# Nanobody variants against a KTSC domain-containing protein

The target is a KTSC domain-containing protein: MNKINVHSSMLATVGYDSQDRYLEVEFVKGGTYAYYNVPENVFQNLLKAKSLGQFMWANIIDHYAYKKIEKKKKSTKK

The starting nanobody is: EVQLLESGGGLVQPGGSLRLSCAASGFTFSDYAMIWVRQAPGKGPEWVSGILRDGGIIYYADSVKGRFTISRDNSKNTLYLQMNSLRAEDTAVYYCAKNDKEPDSGGNNYYRGQGTLVTVSS

Modelled complex:
């Protein structure tokens, strides 16, 4: 999955996998979130939006199932 | 059923402050991101601010950044907007809102309250 650096005060990178309809968003603050079953046209509209942050809050957040991605740290088992 | 009730609007002079509240019921408030949306006369809606369920990500429109502060109290099912350094262009009806992926009986997956009017005028 290719990730794109974006020009936004809120988003750092956006990645999309059209085969799985999977969107991944890294926020400048607050980490990386996965969004599931996101149509490709919604992803393309996000990239074209005047404000990517506003688009996220109007059209994506809580509209699609999501999960926060926990970055794997080196090796301490629990 | 989802109910959102905004309060705290009013008339204030430029440079003044107001604190808006939104009382939520009919859903598990702590499971949802919450949003403030405003609509000035003759304009389309503007997403002013948003906050994730645990407060982990907060959004502000550039027009209000540094002046407005969103917060939530999940134990009281209440969303807040502290508005400082108010300007005439902040005059609008302010709506508490949430999105949802499941349509309700009317087919909606976006909910807002009736709004509270904020007027900033000398």
């Amino acid at each position: 999955m290719n990730k794109i650096n974006v020009h936004s005060s809120m988003l750092a990178t956006v990645g999309y996998d059209s085969q799985d309809r999977y969107l991944e968003v890294e926020f400048v603050k607050g980490g990386t979130y996965a969004y599931y079953n996101v149509p490709e046209n919604v992803f393309q509209n996000l990239l074209k939006a005047k404000s990517l942050g506003q688009f996220m809050w109007a059209n994506i957040i809580d509209h699609y199932a999501y999960k926060k991605i926990e970055k794997k740290k080196k090796s301490t088992k629990k | 059923e989802v109910q959102l009730l905004e309060s705290g609007g009013g008339l204030v002079q430029p440079g003044g402050s107001l604190r808006l509240s939104c009382a939520a019921s009919g859903f598990t408030f702590s499971d949802y991101a919450m949003i403030w949306v405003r609509q000035a006369p003759g304009k389309g809606p503007e997403w002013v601010s948003g906050i994730l369920r645990d407060g982990g990500i907060i959004y502000y429109a550039d027009s209000v950044k540094g002046r407005f502060t969103i917060s939530r109290d999940n134990s009281k099912n209440t969303l807040y907007l502290q508005m400082n350094s108010l300007r005439a262009e902040d005059t609008a009806v302010y709506y508490c809102a949430k999105n949802d992926k499941e349509p309700d009986s009317g087919g909606n997956n976006y909910y807002r309250g009736q709004g509270t009017l904020v007027t900033v005028s000398s």

The site combines a helical stretch of the target, around Gln54 and Trp57, with the strand residues Phe27, Tyr33 and Tyr66 and loops bearing Met10, Asp62 and His63. The binder's CDR2 and framework Trp47 cover the helix and the aromatic side chains, CDR1 meets target Trp57 and Asp62, and CDR3 reaches target His63. Numbering is sequential along each chain, not by an antibody scheme.

All structures here are computed, and every verdict on binding comes from a prediction rather than a measurement. Each round makes one replacement in the binder and is compared with the baseline, the best design so far.

## Round 1: methionine in place of Tyr59

Where methionine replaces Tyr59 in CDR2, predicted affinity slips. The tyrosine lies against target Met10, Gly53, Gln54 and Trp57, whereas the variant cannot be placed reliably on the target. A flexible chain is probably a poor substitute for a flat ring across this helix.

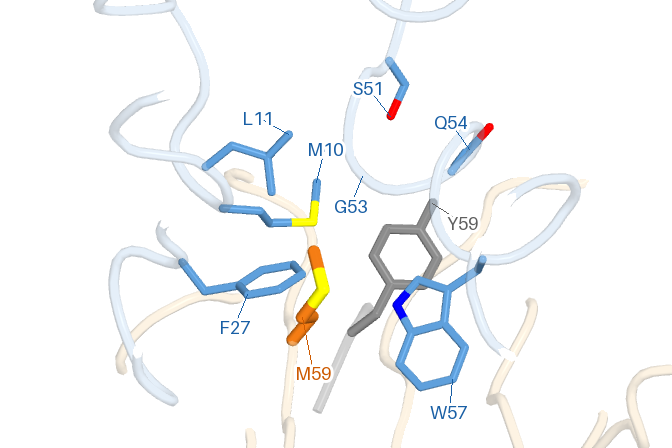
Methionine (orange) in place of binder Tyr59 (gray), with target residues including Met10, Gln54 and Trp57 in blue. In every panel, a dashed line is a polar contact in that particular model; the text counts only contacts that most of the models share.

## Round 2: phenylalanine in place of Ile35

Computed against the baseline, phenylalanine in place of Ile35 is negative for binding. This CDR1 isoleucine only grazes target Trp57, and with phenylalanine no dependable pose emerges. There may be too little room for a ring, so light contact need not mean empty space.

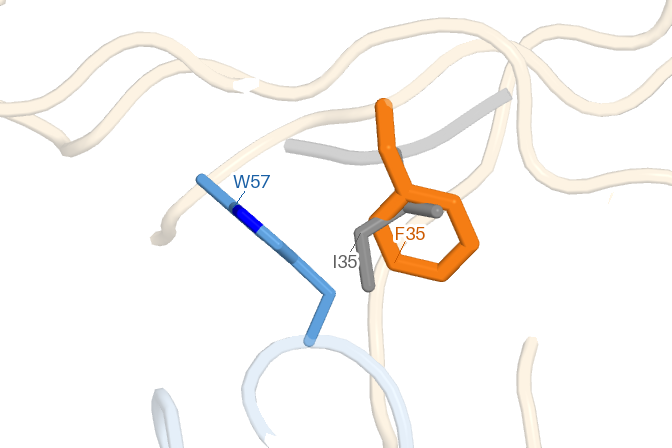
Phenylalanine in place of binder Ile35, beside target Trp57.

## Round 3: isoleucine in place of Tyr59

Once isoleucine is introduced for Tyr59, the modelled interaction weakens. The tyrosine's packing between target Met10 and the helix gives way to an uncertain arrangement. Isoleucine and methionine are both hydrophobic, which suggests that this patch also asks for a particular shape.

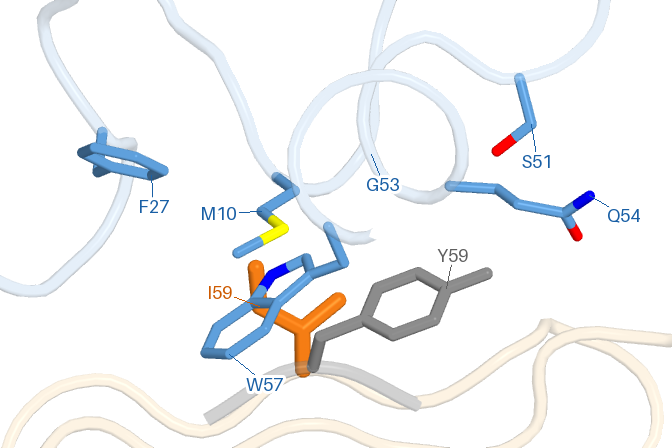
Isoleucine in place of binder Tyr59, laid onto the earlier pose near target Met10, Gln54 and Trp57.

## Round 4: valine in place of Ile58

With valine in place of Ile58, predicted binding is weaker than for the baseline. The CDR2 isoleucine merely brushes target Met10, and the variant's position is unresolved. So marginal a contact does not explain the cost of removing a methylene group.

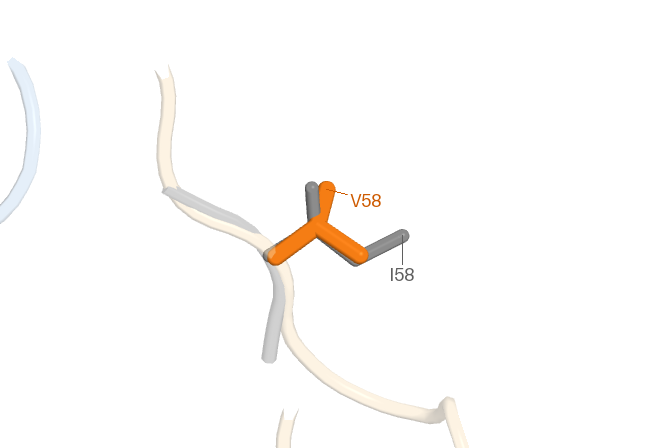
Valine in place of binder Ile58, laid onto the earlier pose, with no target residue near enough to draw.

## Round 5: alanine in place of Asn99

Where alanine replaces Asn99 in CDR3, computed affinity falls. The asparagine hydrogen-bonds to the backbone of target Trp57 and Ile61 and rests against Asp62 and His63. A methyl group cannot make those bonds, which may be why the variant finds no convincing pose.

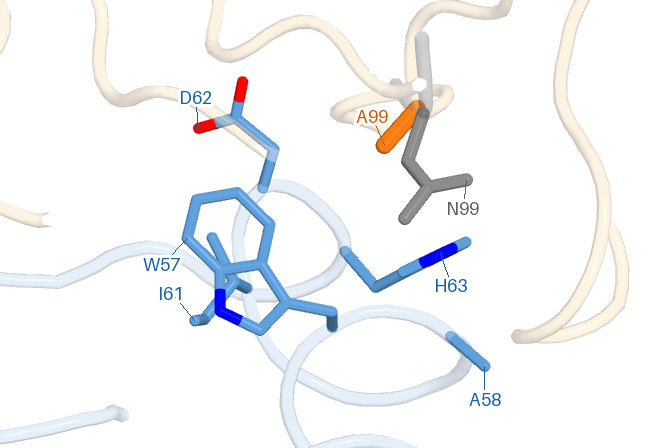
Alanine in place of binder Asn99, with target Trp57, Ile61, Asp62 and His63.

## Round 6: threonine in place of Tyr59

Set against the baseline, threonine in place of Tyr59 is computed to be unfavorable for binding. The complex is too uncertain to assign new contacts. Short and polar, threonine presumably cannot span the surface from target Met10 to Trp57 as tyrosine does, and its hydroxyl appears to be no compensation.

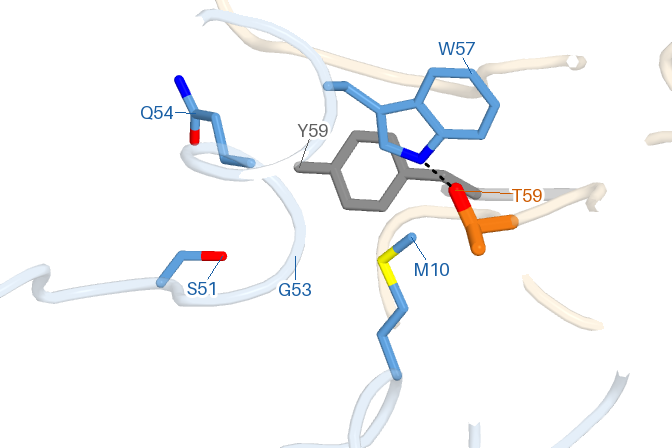
Threonine in place of binder Tyr59, facing target Met10, Gly53, Gln54 and Trp57.

## Round 7: proline in place of Tyr59

Once proline takes the place of Tyr59, the predicted interaction weakens. The broad contact with the target helix has no trustworthy counterpart in the variant. Proline may disturb the binder's strand, but the simplest reading is the loss common to all the replacements here, the aromatic ring.

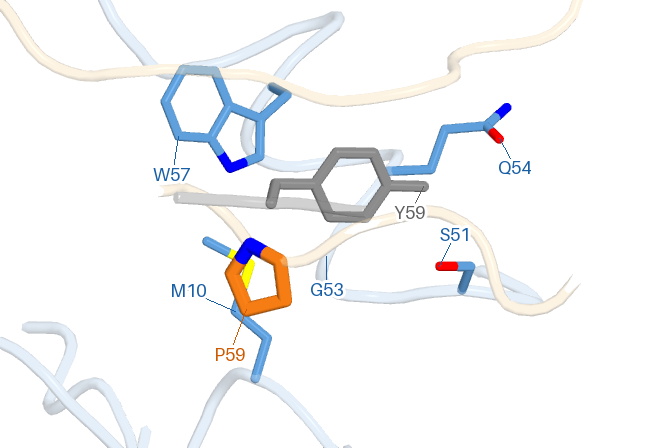
Proline in place of binder Tyr59, laid onto the earlier pose by target Met10, Gln54 and Trp57.

## Round 8: asparagine in place of Gly50

With asparagine in place of Gly50, binding is expected to be weaker than for the baseline. This CDR2 glycine sits just within reach of target Trp57, and the variant has no well-defined docking. An added side chain plausibly crowds the indole. The starting design remains the baseline.

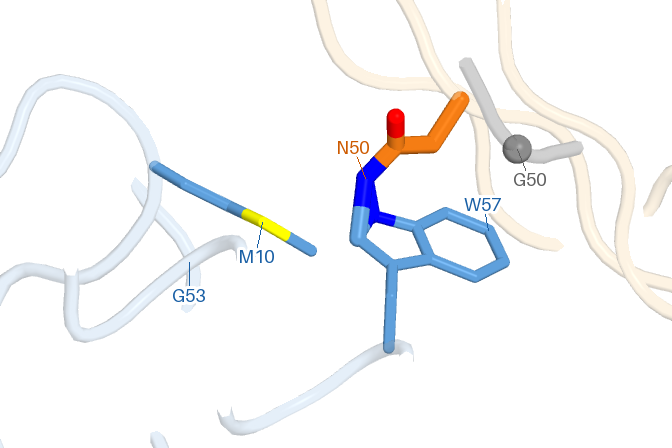
Asparagine in place of binder Gly50, near target Met10, Gly53 and Trp57.

## Round 9: tyrosine in place of Glu102

Where tyrosine replaces Glu102 in CDR3, predicted affinity climbs. The glutamate has no lasting contact with the target. The tyrosine packs against target His63 and Tyr64, hydrogen-bonds to the backbone of Asn59, and pairs its own backbone with that of His63. A ring with a polar tip seems well suited to anchoring CDR3 on this partly aromatic surface. Tyr102 is carried forward.

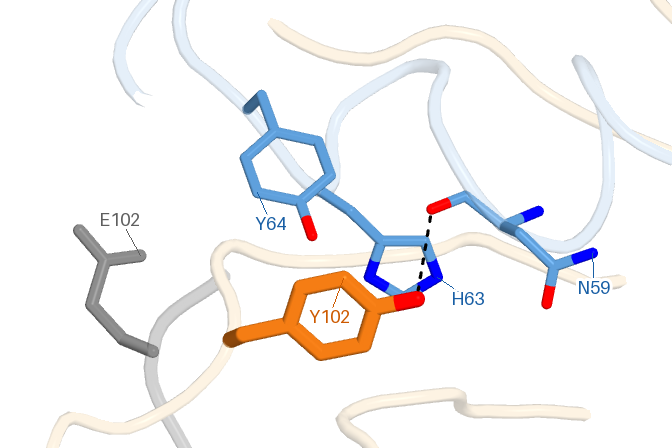
Tyrosine in place of binder Glu102, with the old binder laid onto the new pose beside target Asn59, His63 and Tyr64.

## Round 10: lysine in place of Asn99

Computed against the new baseline, lysine in place of Asn99 is strongly negative for binding. The asparagine now hydrogen-bonds to target His63 as well as to the backbone of Trp57 and Ile61; the lysine variant cannot be positioned with confidence. Taken with alanine, this points to a need for a compact amide that can both donate and accept hydrogen bonds.

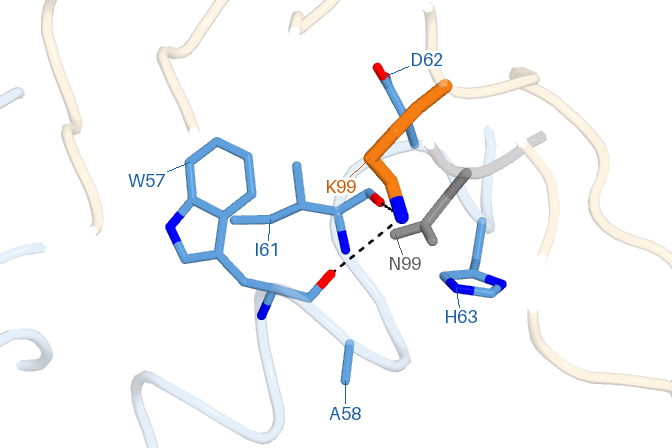
Lysine in place of binder Asn99, among target Trp57, Ile61, Asp62 and His63.

## Round 11: histidine in place of Arg53

Once histidine is introduced for Arg53 in CDR2, the modelled interaction strengthens. Both residues hydrogen-bond to target Tyr66, and binder Leu52 actually loses its packing against target Trp57, so the contacts do not account for the gain. Perhaps a less flexible side chain makes the bond at lower cost. His53 joins Tyr102 in the baseline.

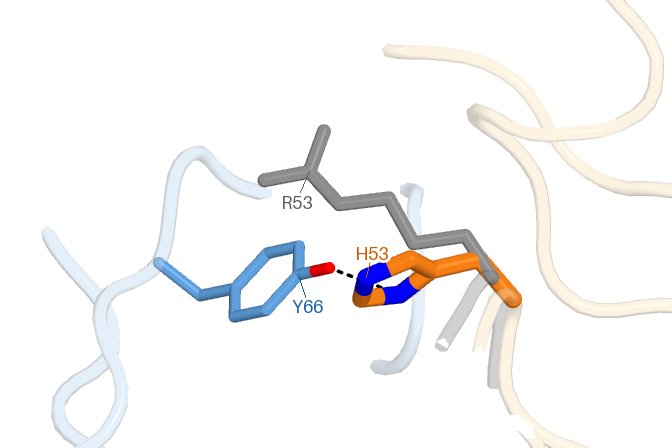
Histidine in place of binder Arg53, next to target Tyr66.

## Round 12: threonine in place of Leu52

With threonine in place of Leu52, predicted binding is far weaker than for the baseline. The CDR2 leucine leans on target Tyr33, while the variant yields no reliable complex. Threonine is likely too short and too polar to cover that ring.

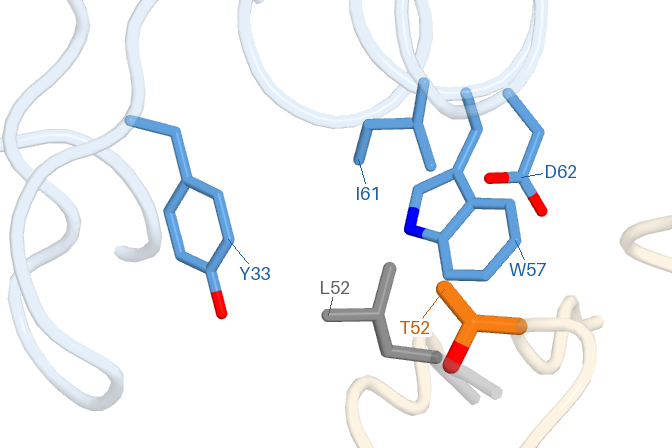
Threonine in place of binder Leu52, with target Tyr33, Trp57, Ile61 and Asp62.

## Round 13: lysine in place of Ala33

Where lysine replaces Ala33 in CDR1, computed affinity drops steeply. The alanine fits against target Trp57 while its backbone hydrogen-bonds to Asp62; with lysine, the pose is in doubt. Although that aspartate offers an opposite charge, there seems to be no room for a long side chain.

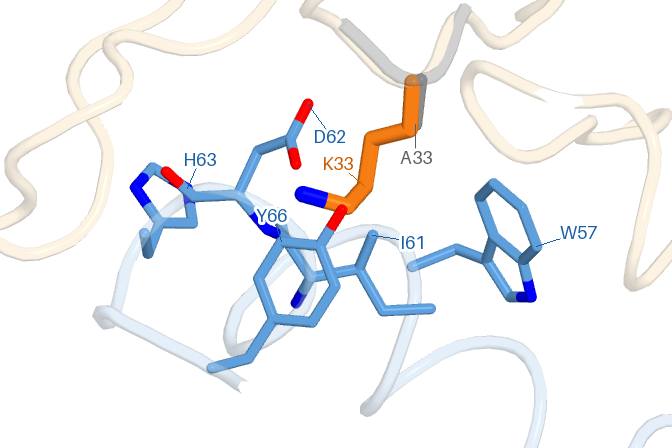
Lysine in place of binder Ala33, laid onto the earlier pose near target Trp57, Asp62 and Tyr66.

## Round 14: aspartate in place of Tyr32

Relative to the baseline, aspartate in place of Tyr32 is computed to be highly unfavorable for binding. The CDR1 tyrosine only skims target Asp62, but the replacement puts a negative charge close to it. Binder Lys101 also loses its backbone-to-backbone hydrogen bond with target Asp62. Repulsion between the carboxylates is the likely cause.

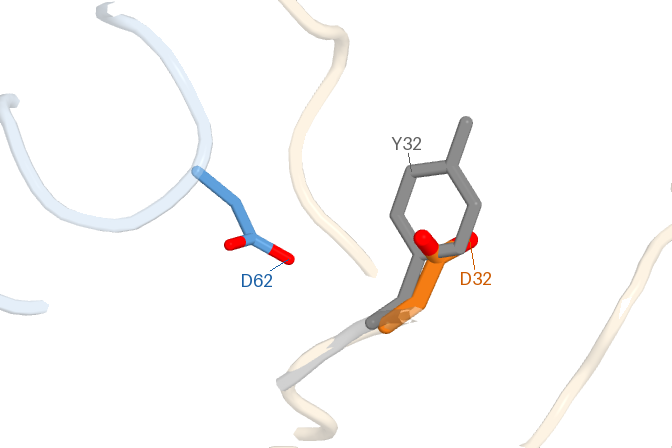
Aspartate in place of binder Tyr32, beside target Asp62.

## Round 15: tryptophan in place of Ala33

Once tryptophan takes the place of Ala33, the predicted interaction weakens greatly. Alanine's close fit against target Trp57 and Asp62 is succeeded by no credible pose. Tryptophan and lysine differ in chemistry yet fare alike, which suggests that bulk is the problem.

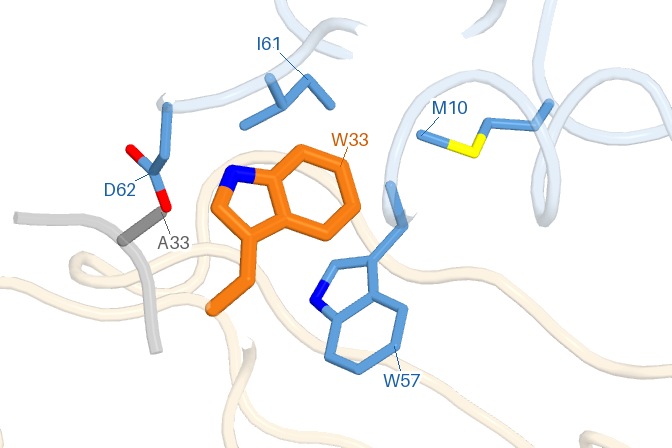
Tryptophan in place of binder Ala33, with target Met10, Trp57, Ile61 and Asp62.

## Round 16: serine in place of Asn109

With serine in place of Asn109, predicted binding is stronger than for the baseline. Either residue makes only glancing contact with target His63, so the interface offers no clear explanation; an effect on the shape of CDR3 is possible. Ser109 is kept alongside His53 and Tyr102.

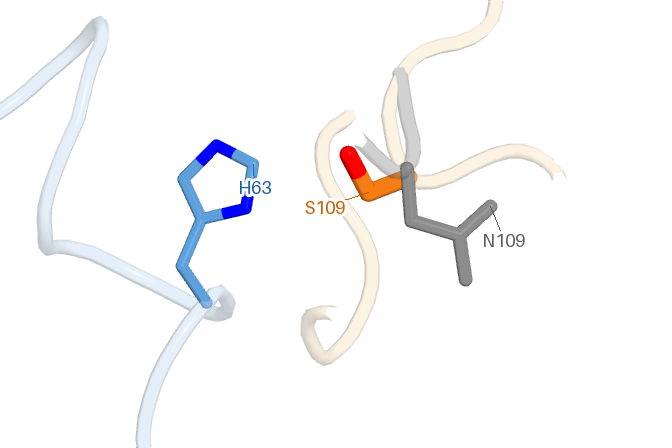
Serine in place of binder Asn109, near target His63.

## Round 17: tryptophan in place of Ile51

Where tryptophan replaces Ile51 in CDR2, modelled affinity falls sharply. Old and new residues alike hardly reach target Trp57, but other contacts shift. Binder Ile57 loses its packing against target Gly30 and Trp57, as does binder Asn99 against target Asp62. Binder His53 and Pro103 gain packing against target Tyr66 and His63, respectively. The large ring may distort the binding face, losing more than it gains.

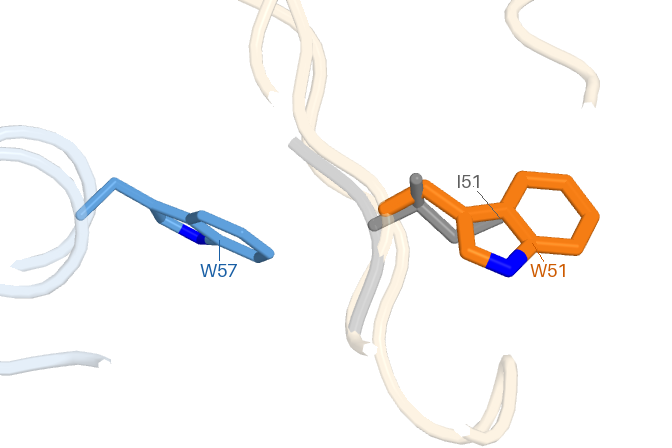
Tryptophan in place of binder Ile51, with target Trp57.

## Round 18: arginine in place of Tyr32

Computed against the baseline, arginine in place of Tyr32 is essentially flat for binding. Like tyrosine, it only brushes target Asp62, with no salt bridge evident, and binder Ala33 loses its packing against target Trp57. Read with the aspartate result, this suggests that avoiding negative charge matters more here than keeping the ring. The baseline retains Tyr32.

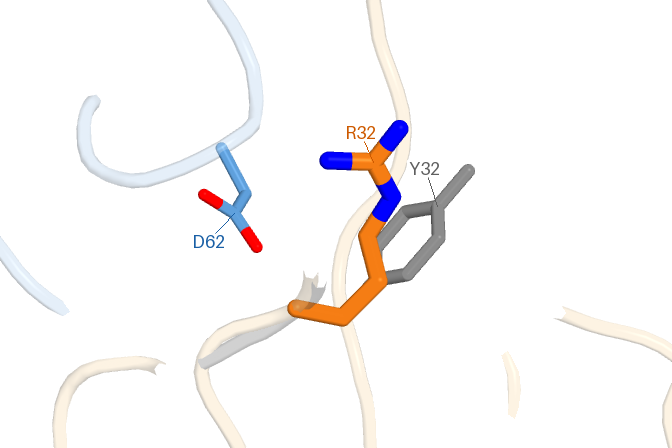
Arginine in place of binder Tyr32, beside target Asp62.

## The final design

The best design has histidine in place of Arg53, tyrosine in place of Glu102 and serine in place of Asn109. It ranks far above the start in predicted binding, and its interface is modelled with confidence.

Its sequence is: EVQLLESGGGLVQPGGSLRLSCAASGFTFSDYAMIWVRQAPGKGPEWVSGILHDGGIIYYADSVKGRFTISRDNSKNTLYLQMNSLRAEDTAVYYCAKNDKYPDSGGNSYYRGQGTLVTVSS

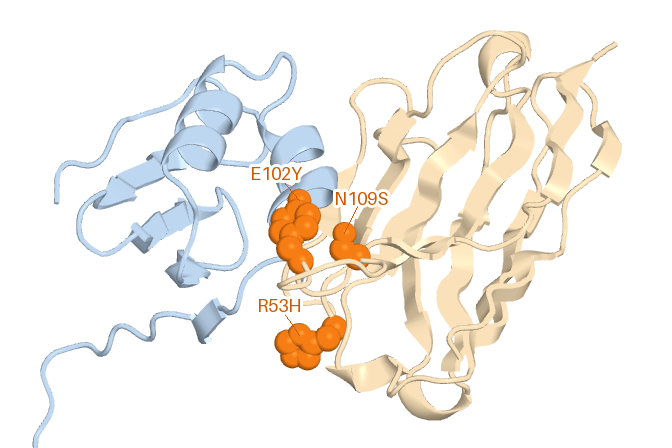
The final complex, with the target pale blue, the binder pale orange, and the side chains of binder His53, Tyr102 and Ser109 as orange spheres.

## What this target wants from a binder

The predictions favor a close fit around target Trp57, supplied by binder Ala33, Trp47, Ile57 and Tyr59. At binder position 59 they prefer the aromatic tyrosine to every alternative tried. Over the target's strands, they favor hydrophobic cover from binder Leu52 and Ile57, with histidine at 53 as the hydrogen-bond partner for target Tyr66.

Along the target loop from Ile61 to Tyr64, they favor a CDR3 rich in hydrogen bonds: the compact amide of binder Asn99, the backbones of Asp100 and Lys101, and a tyrosine at 102 that both bonds and packs. Serine is preferred to asparagine at 109, for reasons the contacts leave open.

The predictions argue against added bulk at binder positions 33, 35, 50 and 51, shortening Leu52 or Ile58, giving up Asn99, and placing a negative charge at 32 beside target Asp62. Several of these positions scarcely touch the target, so a light contact is no assurance that a residue can be freely replaced.